Interviewer: The target is the putative DNA-binding transcriptional regulator AlpA from Micromonosporaceae: MESSTFRLMGVHEIRIRIGGLSRQQAYLLVNRPDFPEPVAVLAQGKVWLVDEVEAWLTTRQSSEEGDLRPP

The starting antibody Fv, numbered sequentially along each chain, is: VH: QVQLVQSGAEVKKPGASVKVSCKGSGYNFTDVDIHWVRQAPGQRLEWIGEIDPEDGETYYNQKFKGRVTLTVDISASTAYMELSSLRSEDTAVYYCARGLDPQSSYDDKEVWGQGTLVTVSS VL: DVVMTQSPLSLPVTPGEPASISCRSSQSLVNIFGINNLNWYLQKPGQSPQLLIYGASIRASGVPDRFSGSGSGTDFTLKISRVEAEDVGVYYCMQFGRTPSTFGQGTKVEIK

Here is the predicted structure of the unmutated complex.
């Protein structure tokens, strides 16, 4: 039996990765039609592959104006 | 079922403090921010601040100039809003609300507490 | 603070007729991901506010499809295709793109 490790992230990890993203803004982001599909939907919530989220972010440029919620 | 239940009405004199509680049930308390909003009689809704129950991080409306403190007691699934140096214009209904939970696997709903009337009169 | 301006402030309607409420923000509410940081709420008489529309255009769970939201950036509209008696109350738009979050003045919808 071979074990494999997937790099996974939930909404908390996505908010940290992007920085300054409120939970309201995260809710809207992860439900965009073009955002990666979750790899799993658990009773505890949605889970994504890190590589897919990073690829999505790479295709989109972040603004330094920070439309994200300032602290 | 998701529910937020707030503490009862308060009558205060100017200069006093009030602490309103907001007990959450039916969901994982640390997954969703708690927002505090007030409504003075006949006025629009006014955002006071929010707290992330997971780590206690807070954001405040600077209008209150440090008079507001938001805290949580995770073990009691309860959020608190304390407003100090009360003025008559602080007379309002104070609401807590939990936002939409981005980690939920269900059709989620934003839920508001029933409101707490705080009356400040001399 | 971002100023939210609603129009009209009072909206008497006949049941079965459409209603439309405008909300304008003093700053753009759309972010680089195309998300509009704008919600609509209804506060029925004697009740806590309830979320109707989030992200400018998405109906919250349990909200009838006669409610729809549109707009982007600074100009937003809430429409009720056929007003029912249960729709009376005060409607608020709210932005959450900038701290502090701010609400419009409210639009009182009532049966005439």
């Amino acid at each position: 039996m071979e074990s494999s490790t997937f790099r996974l992230m939930g909404v908390h990890e996505i908010r940290i990765r992007i920085g300054g993203l409120s939970r309201q803004q995260a809710y809207l982001l992860v439900n965009r039609p073009d955002f990666p599909e979750p790899v799993a939907v658990l009773a505890q919530g949605k889970v994504w592959l890190v590589d897919e989220v990073e690829a999505w972010l790479t295709t989109r440029q972040s603004s330094e104006e920070g439309d994200l919620r300032p602290p | 079922q998701v529910q937020l239940v707030q503490s009862g009405a308060e009558v205060k004199k100017p200069g006093a403090s009030v602490k309103v509680s907001c007990k959450g049930s039916g969901y994982n308390f640390t997954d969703v921010d708690i927002h505090w909003v007030r409504q003075a009689p006949g006025q629009r809704l006014e955002w006071i601040g929010e707290i992330d129950p997971e780590d206690g991080e807070t954001y405040y409306n600077q209008k209150f100039k440090g008079r507001v403190t938001l805290t949580v007691d995770i073990s009691a699934s309860t959020a608190y809003m304390e407003l100090s140096s009360l003025r008559s214009e602080d007379t309002a209904v104070y609401y807590c609300a939990r936002g939409l939970d981005p980690q939920s696997s269900y059709d989620d709903k934003e839920v508001w507490g029933q409101g707490t009337l705080v009356t400040v009169s001399s | 603070d971002v100023v939210m301006t609603q129009s009209p402030l009072s909206l008497p309607v006949t049941p079965g007729e459409p209603a439309s409420i405008s909300c304008r923000s003093s700053q753009s509410l759309v972010n680089i991901f195309g998300i509009n940081n704008l919600n609509w709420y209804l506060q029925k008489p004697g009740q806590s506010p309830q979320l109707l529309i989030y992200g400018a255009s998405i109906r919250a769970s349990g909200v009838p499809d006669r409610f729809s939201g549109s707009g982007s950036g600074t100009d937003f509209t809430l429409k009720i295709s056929r007003v029912e008696a249960e729709d009376v109350g005060v409607y608020y738009c709210m932005q959450f793109g900038r701290t502090p979050s701010t609400f419009g003045q409210g639009t009182k919808v009532e049966i005439k």

Designer: All the structures and outcomes here are computed, and none is measured by experiment.

Interviewer: What does the first trial, light Gly34→Trp, do?

Designer: It scores level with the start, which remains the parent sequence. Glycine only grazes target Arg32 and Arg60, whereas tryptophan rests against target Arg60 and Pro70. The added contact brings no predicted benefit.

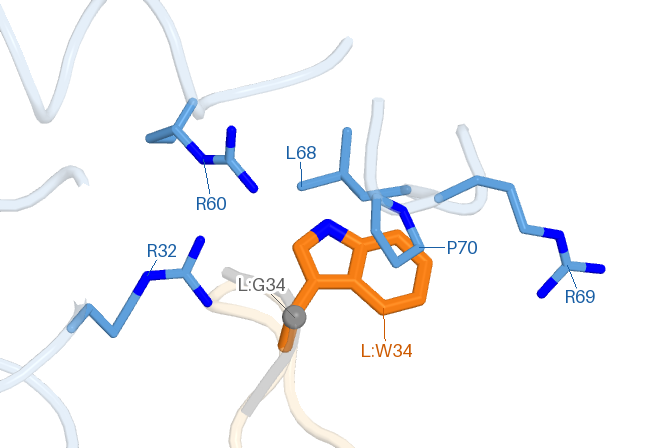
Light Gly34→Trp is shown near target Arg60 and Pro70, with the old side chain gray, the new one orange and target residues blue. Dashes in these pictures mark polar contacts in a single prediction; only those that persist from model to model count as bonds in the text.

Interviewer: And heavy Tyr59→Ile + heavy Gln103→His?

Designer: Predicted affinity is about the same, so neither is kept. Isoleucine gives up tyrosine's packing on target Arg69 and Pro71, and histidine loses glutamine's contact with target Val11. New contacts elsewhere, including heavy Asp108 with target Tyr27, may compensate.

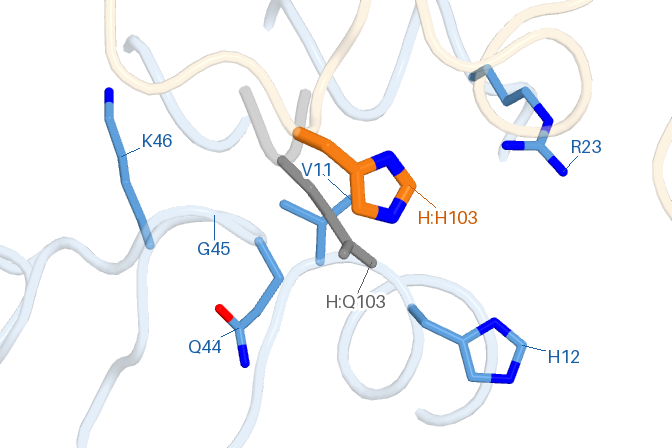
Heavy Gln103→His is shown with target Val11, Gly45 and Lys46.

Interviewer: What about light Phe33→Gln + light Phe96→Gln?

Designer: The pair scores below the parent sequence and is dropped. Light Phe33 lies against target Leu29 and Trp56, and light Phe96 against target Gln24, Gln25 and Leu28. Polar amides probably suit these partly greasy surfaces less well, but neither glutamine can be placed reliably.

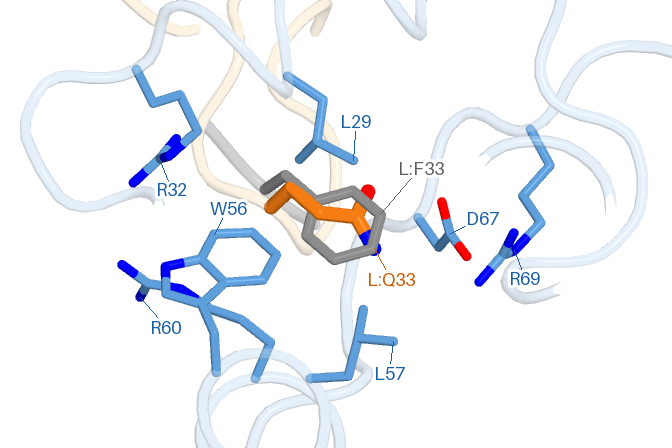
Light Phe33→Gln is shown with target Leu29, Trp56 and Arg60.

Interviewer: How does light Val30→Leu + light Asn31→Asp fare?

Designer: It makes little difference, and the parent sequence stays. Neither position holds a steady target contact before or after, which may explain the tolerance.

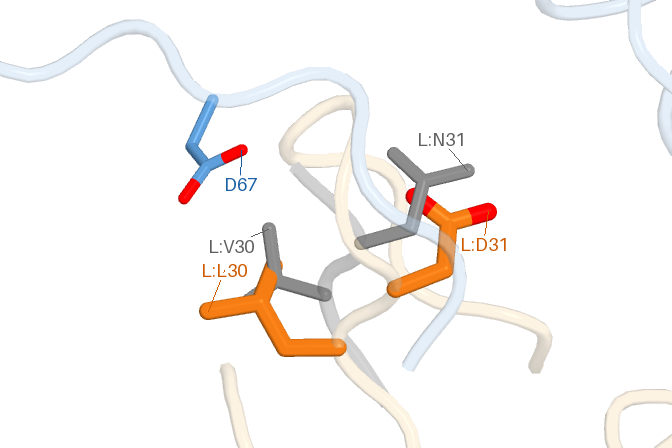
Light Val30→Leu + light Asn31→Asp is shown with target Asp67.

Interviewer: And heavy Gln103→Tyr?

Designer: It scores about the same and is not kept. Tyrosine retains the packing on target Val11, reaches target His12 and Arg23, and hydrogen-bonds to target Arg15. The contacts don't explain why this yields nothing.

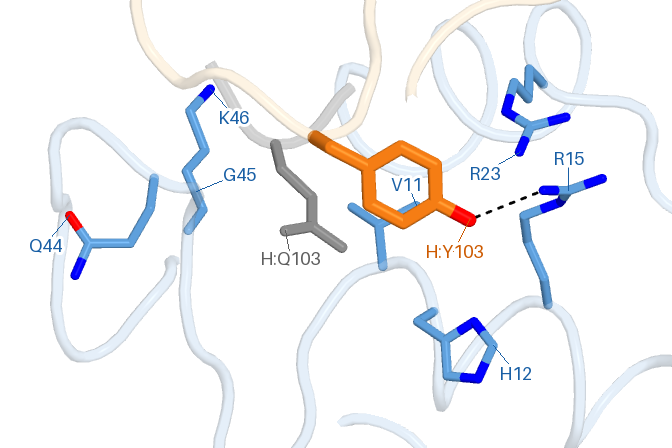
Heavy Gln103→Tyr is shown with target Val11, His12, Arg15 and Arg23.

Interviewer: What happens with light Asn37→Tyr?

Designer: Predicted affinity is higher, and this becomes the parent sequence. Asparagine, in the first light-chain binding loop, only brushes target Gln25 and Leu28, while tyrosine packs against both. Its broad ring probably covers helix surface that the short amide cannot. Hydrogen bonds also appear from heavy His35 to target Gln24, and from the light Phe96 backbone to target Gln25.

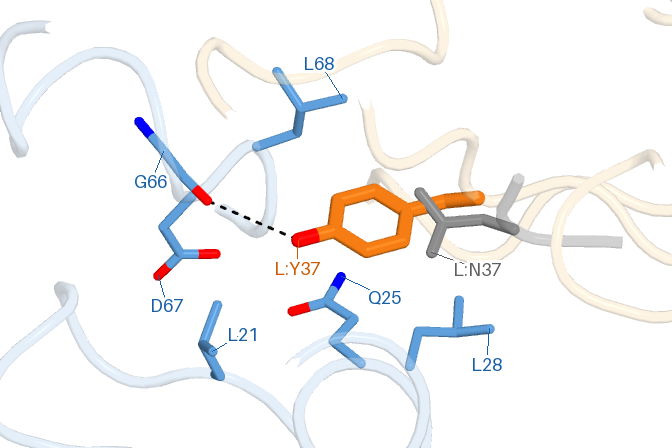
Light Asn37→Tyr is shown with target Gln25 and Leu28.

Interviewer: What about heavy Asp52→Trp + light Tyr37→Gln?

Designer: That scores far below the parent sequence and is discarded. Heavy Asp52 forms salt bridges with target Arg15 and Arg23, which tryptophan trades for contact with target Ser22. Glutamine hydrogen-bonds to target Gln25, but tyrosine's packing and the bonds that arrived with it disappear. Either swap could be responsible.

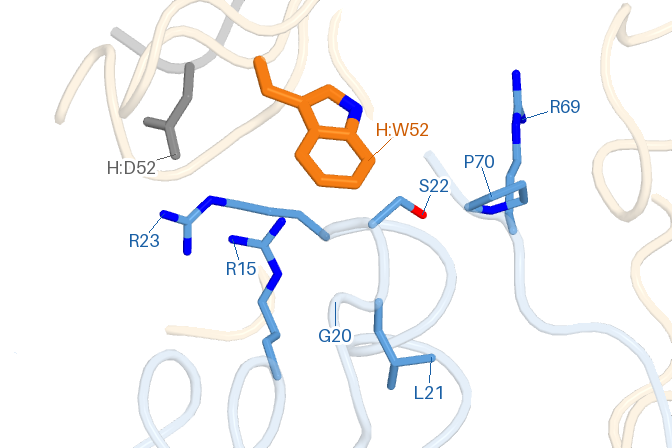
Heavy Asp52→Trp is shown with target Arg15, Ser22 and Arg23.

Interviewer: And heavy Ser105→Ala?

Designer: Predicted affinity is essentially unchanged, so serine stays. It only skims target Val41 and Lys46, and alanine still skims the lysine, suggesting the hydroxyl contributes little.

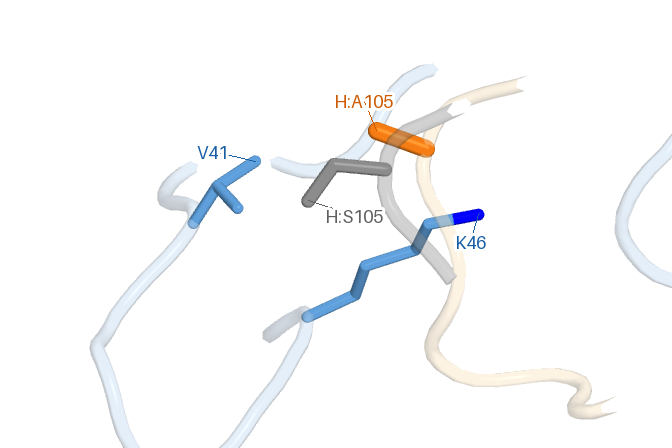
Heavy Ser105→Ala is shown with target Val41 and Lys46.

Interviewer: What comes of heavy Tyr59→Phe + light Val30→Pro?

Designer: Predicted affinity is far lower, and both are dropped. Neither position steadily touches the target in this parent sequence or the variant, but light Ile35 loses its packing on target Arg32. Proline restricts the backbone and may distort that light-chain loop where leucine does not, though the trial doesn't isolate it.

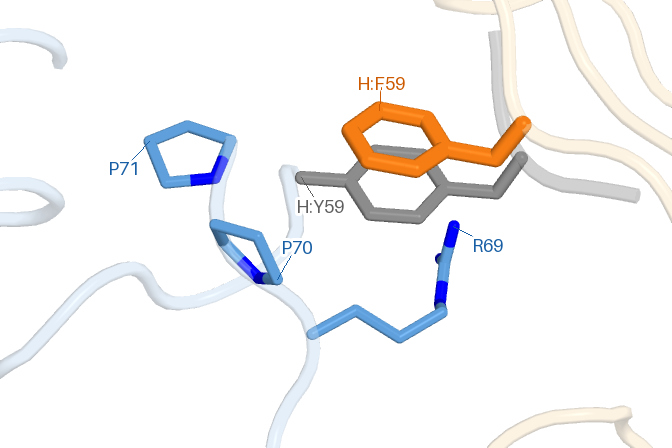
Heavy Tyr59→Phe is shown with target Arg69, Pro70 and Pro71.

Interviewer: How does heavy Gln103→Trp do?

Designer: It scores far below the parent sequence, so glutamine stays. Both pack on target Val11 and Gly45, and tryptophan adds target His12, but glutamine's hydrogen bond to the target Lys46 backbone is lost. Histidine and tyrosine are tolerated in the starting design, so the larger double ring may be too bulky here.

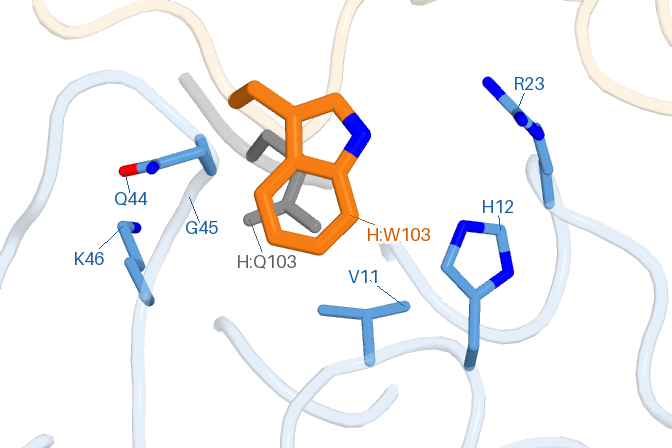
Heavy Gln103→Trp is shown with target Val11, His12, Gly45 and Lys46.

Interviewer: And light Ile32→Val + light Phe96→Leu?

Designer: Predicted affinity is lower, and neither carries forward. Light position 32 shifts from target Gln61 to Glu65 and Gly66. Leucine keeps the backbone bond to target Gln25 and the packing on Gln24, but loses the ring's packing on Gln25 and Leu28. Both trials replacing light Phe96 fall short, hinting that its ring matters, although each includes another swap.

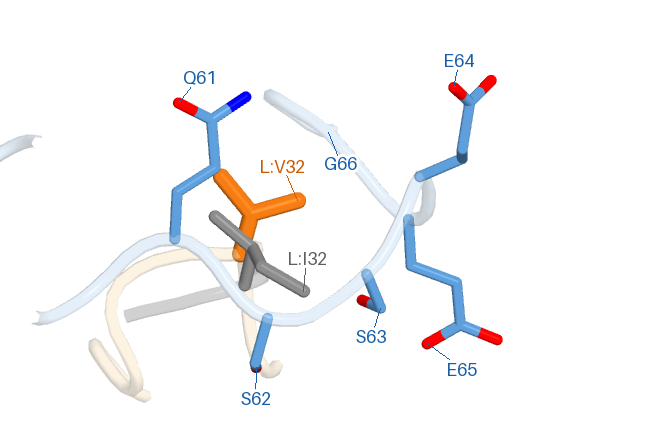
Light Ile32→Val is shown with target Gln61, Glu65 and Gly66.

Interviewer: What about heavy Gln103→Asn + light Ile32→Arg?

Designer: This scores above the parent sequence and replaces it. Asparagine, a shorter amide, preserves the packing on target Val11 and Gly45 and the bond to the Lys46 backbone. Arginine exchanges isoleucine's packing on target Gln61 for glancing contacts with target Ile18, Arg60, Gln61 and Glu64. A positive charge may suit that glutamate-bearing loop, but the contacts don't clearly explain the gain.

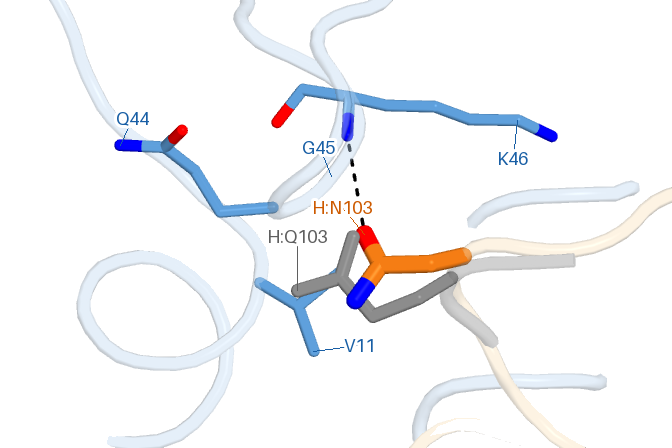
Heavy Gln103→Asn is shown with target Val11, Gly45 and Lys46.

Interviewer: And heavy Leu100→Lys + light Gly97→Ala?

Designer: Predicted affinity is higher, and both join the parent sequence. Lysine lies against target Tyr27 as leucine does, plausibly through its long hydrocarbon stem, and adds a backbone hydrogen bond to target Gln24. Alanine turns glycine's faint contact with target Gln25 into a backbone hydrogen bond. The swaps may help by positioning their loops, but neither can take sole credit.

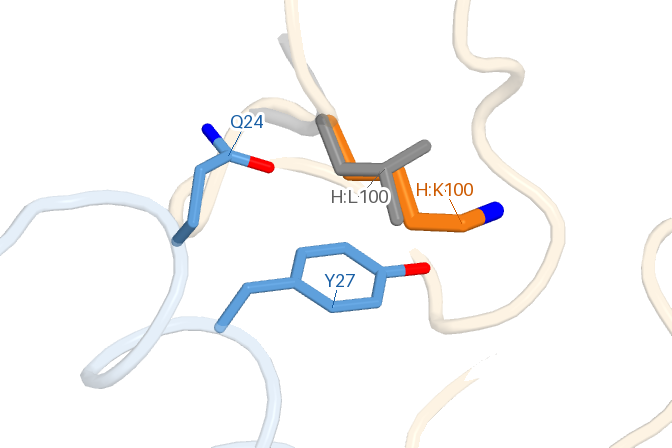
Heavy Leu100→Lys is shown with target Gln24 and Tyr27.

Interviewer: How does heavy Tyr59→Arg + heavy Asp101→Leu fare?

Designer: It scores far below the parent sequence and is dropped. Arginine packs on target Arg69 as tyrosine does here, but brings like charges together, which probably repel. Heavy position 101 only grazes target Tyr27 either way, yet heavy Ser104 loses its backbone bond to target Lys46, so a disturbed loop may also contribute.

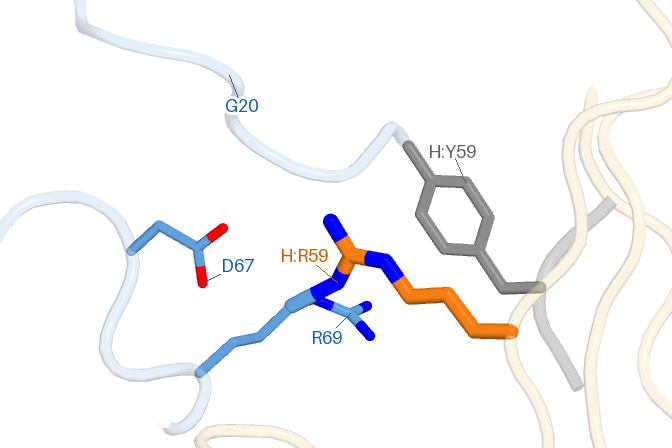
Heavy Tyr59→Arg is shown with target Asp67 and Arg69.

Interviewer: What does heavy Pro102→Trp do?

Designer: Predicted affinity is much lower, so proline stays. It nestles against target Val11, Arg23 and Tyr27. Tryptophan loses the arginine contact, and the bond between heavy Ser104 and target Lys46 goes too. The compact, rigid proline probably holds the third heavy-chain loop in a shape that fits.

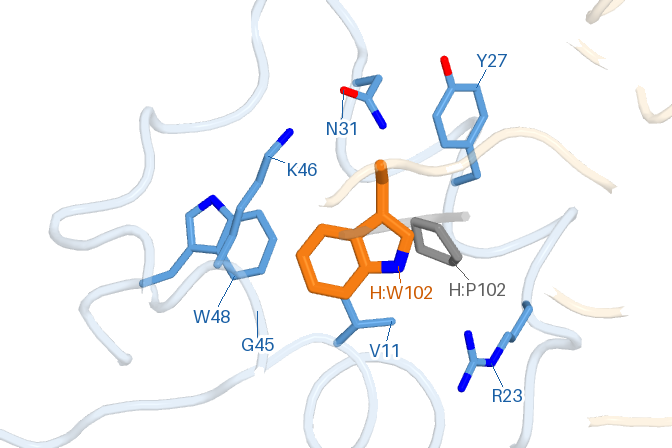
Heavy Pro102→Trp is shown with target Val11, Arg23 and Tyr27.

Interviewer: And heavy Asp31→Gly?

Designer: It scores level with the parent sequence and is not adopted. The hydrogen bond to target Arg23 comes from the binder's backbone, which glycine supplies too.

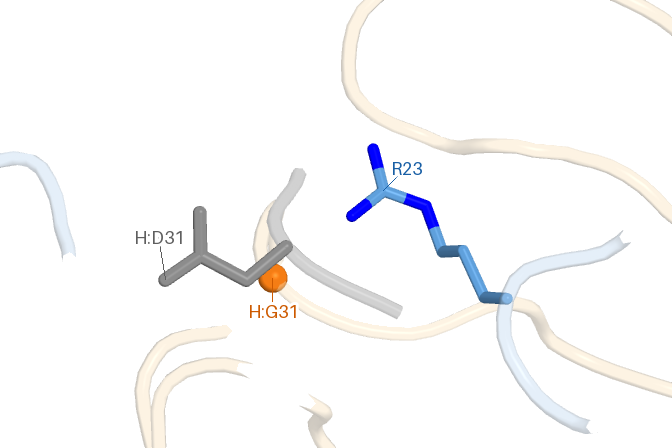
Heavy Asp31→Gly is shown with target Arg23.

Interviewer: What happens with light Asn31→Tyr + light Tyr54→Phe?

Designer: Predicted affinity is far lower, and the pair is discarded. Light position 31 still meets target Leu68, and light framework position 54 still meets target Tyr27 and Leu28. The losses lie elsewhere: heavy Pro102 leaves target Arg23, and heavy Asn103 and Ser104 lose their bonds to target Lys46. That suggests a shift in how the antibody sits, which the local contacts don't explain.

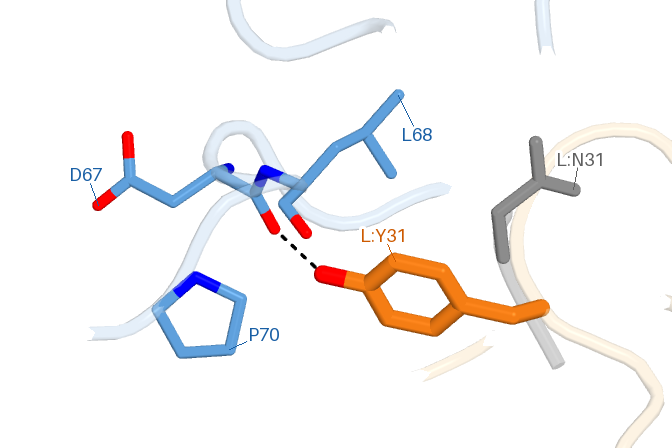
Light Asn31→Tyr is shown with target Asp67, Leu68 and Pro70.

Interviewer: What about light Arg32→Lys + light Ile35→Leu?

Designer: It scores about the same, so the parent sequence stands. Lysine keeps the charge but replaces arginine's packing on target Gln61 and Gly66 with looser contacts nearby. Leucine, similarly greasy to isoleucine, covers the same target Leu28, Leu29 and Arg32.

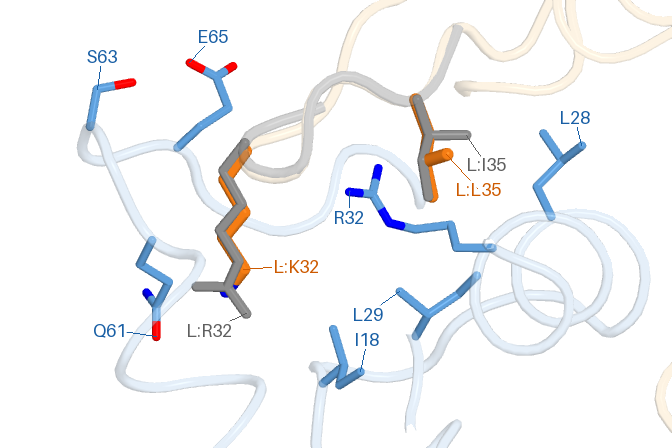
Light Arg32→Lys + light Ile35→Leu is shown with target Leu28, Leu29, Arg32 and Gln61.

Interviewer: Which design is best overall?

Designer: The one carrying heavy Leu100→Lys + heavy Gln103→Asn + light Ile32→Arg + light Asn37→Tyr + light Gly97→Ala. It scores far above the start, with moderate confidence in its predicted interface: VH: QVQLVQSGAEVKKPGASVKVSCKGSGYNFTDVDIHWVRQAPGQRLEWIGEIDPEDGETYYNQKFKGRVTLTVDISASTAYMELSSLRSEDTAVYYCARGKDPNSSYDDKEVWGQGTLVTVSS VL: DVVMTQSPLSLPVTPGEPASISCRSSQSLVNRFGINYLNWYLQKPGQSPQLLIYGASIRASGVPDRFSGSGSGTDFTLKISRVEAEDVGVYYCMQFARTPSTFGQGTKVEIK

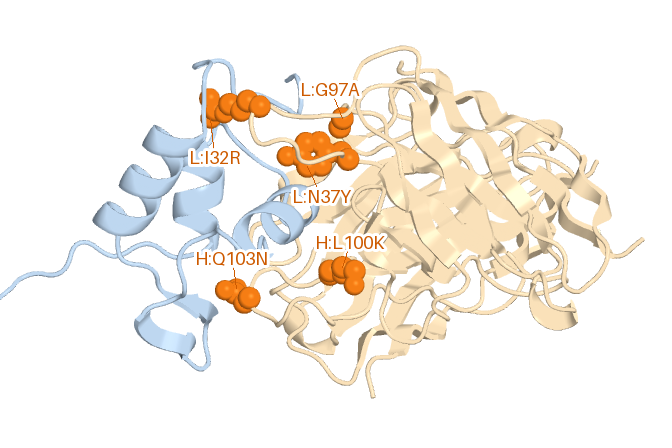
The whole final complex is shown with the target pale blue, the binder pale orange and side chains that differ from the start as orange spheres.

Interviewer: What does this target want from a binder?

Designer: The predictions favor aromatic and greasy light-chain residues against the target helix around Gln25, Leu28 and Leu29. Light Tyr37 has the clearest support, alongside the rings of light Phe33, Tyr54 and Phe96, and isoleucine or leucine at light 35. Heavy Lys100 and light Ala97 are favored together, with backbone bonds to target Gln24 and Gln25.

The best model also keeps acidic heavy Asp33, Asp52 and Glu54 around target Arg23, and heavy Glu50 against target Arg69. Near target Val11, the predictions favor compact heavy Pro102 and an amide at heavy 103 that reaches the target Lys46 backbone, with asparagine there favored alongside light Arg32.

They disfavor tryptophan at heavy 102 or 103. Paired swaps also caution against replacing heavy Asp52 or the light-chain phenylalanines, placing a positive charge at heavy 59 or proline at light 30, and combining light Tyr31 with light Phe54.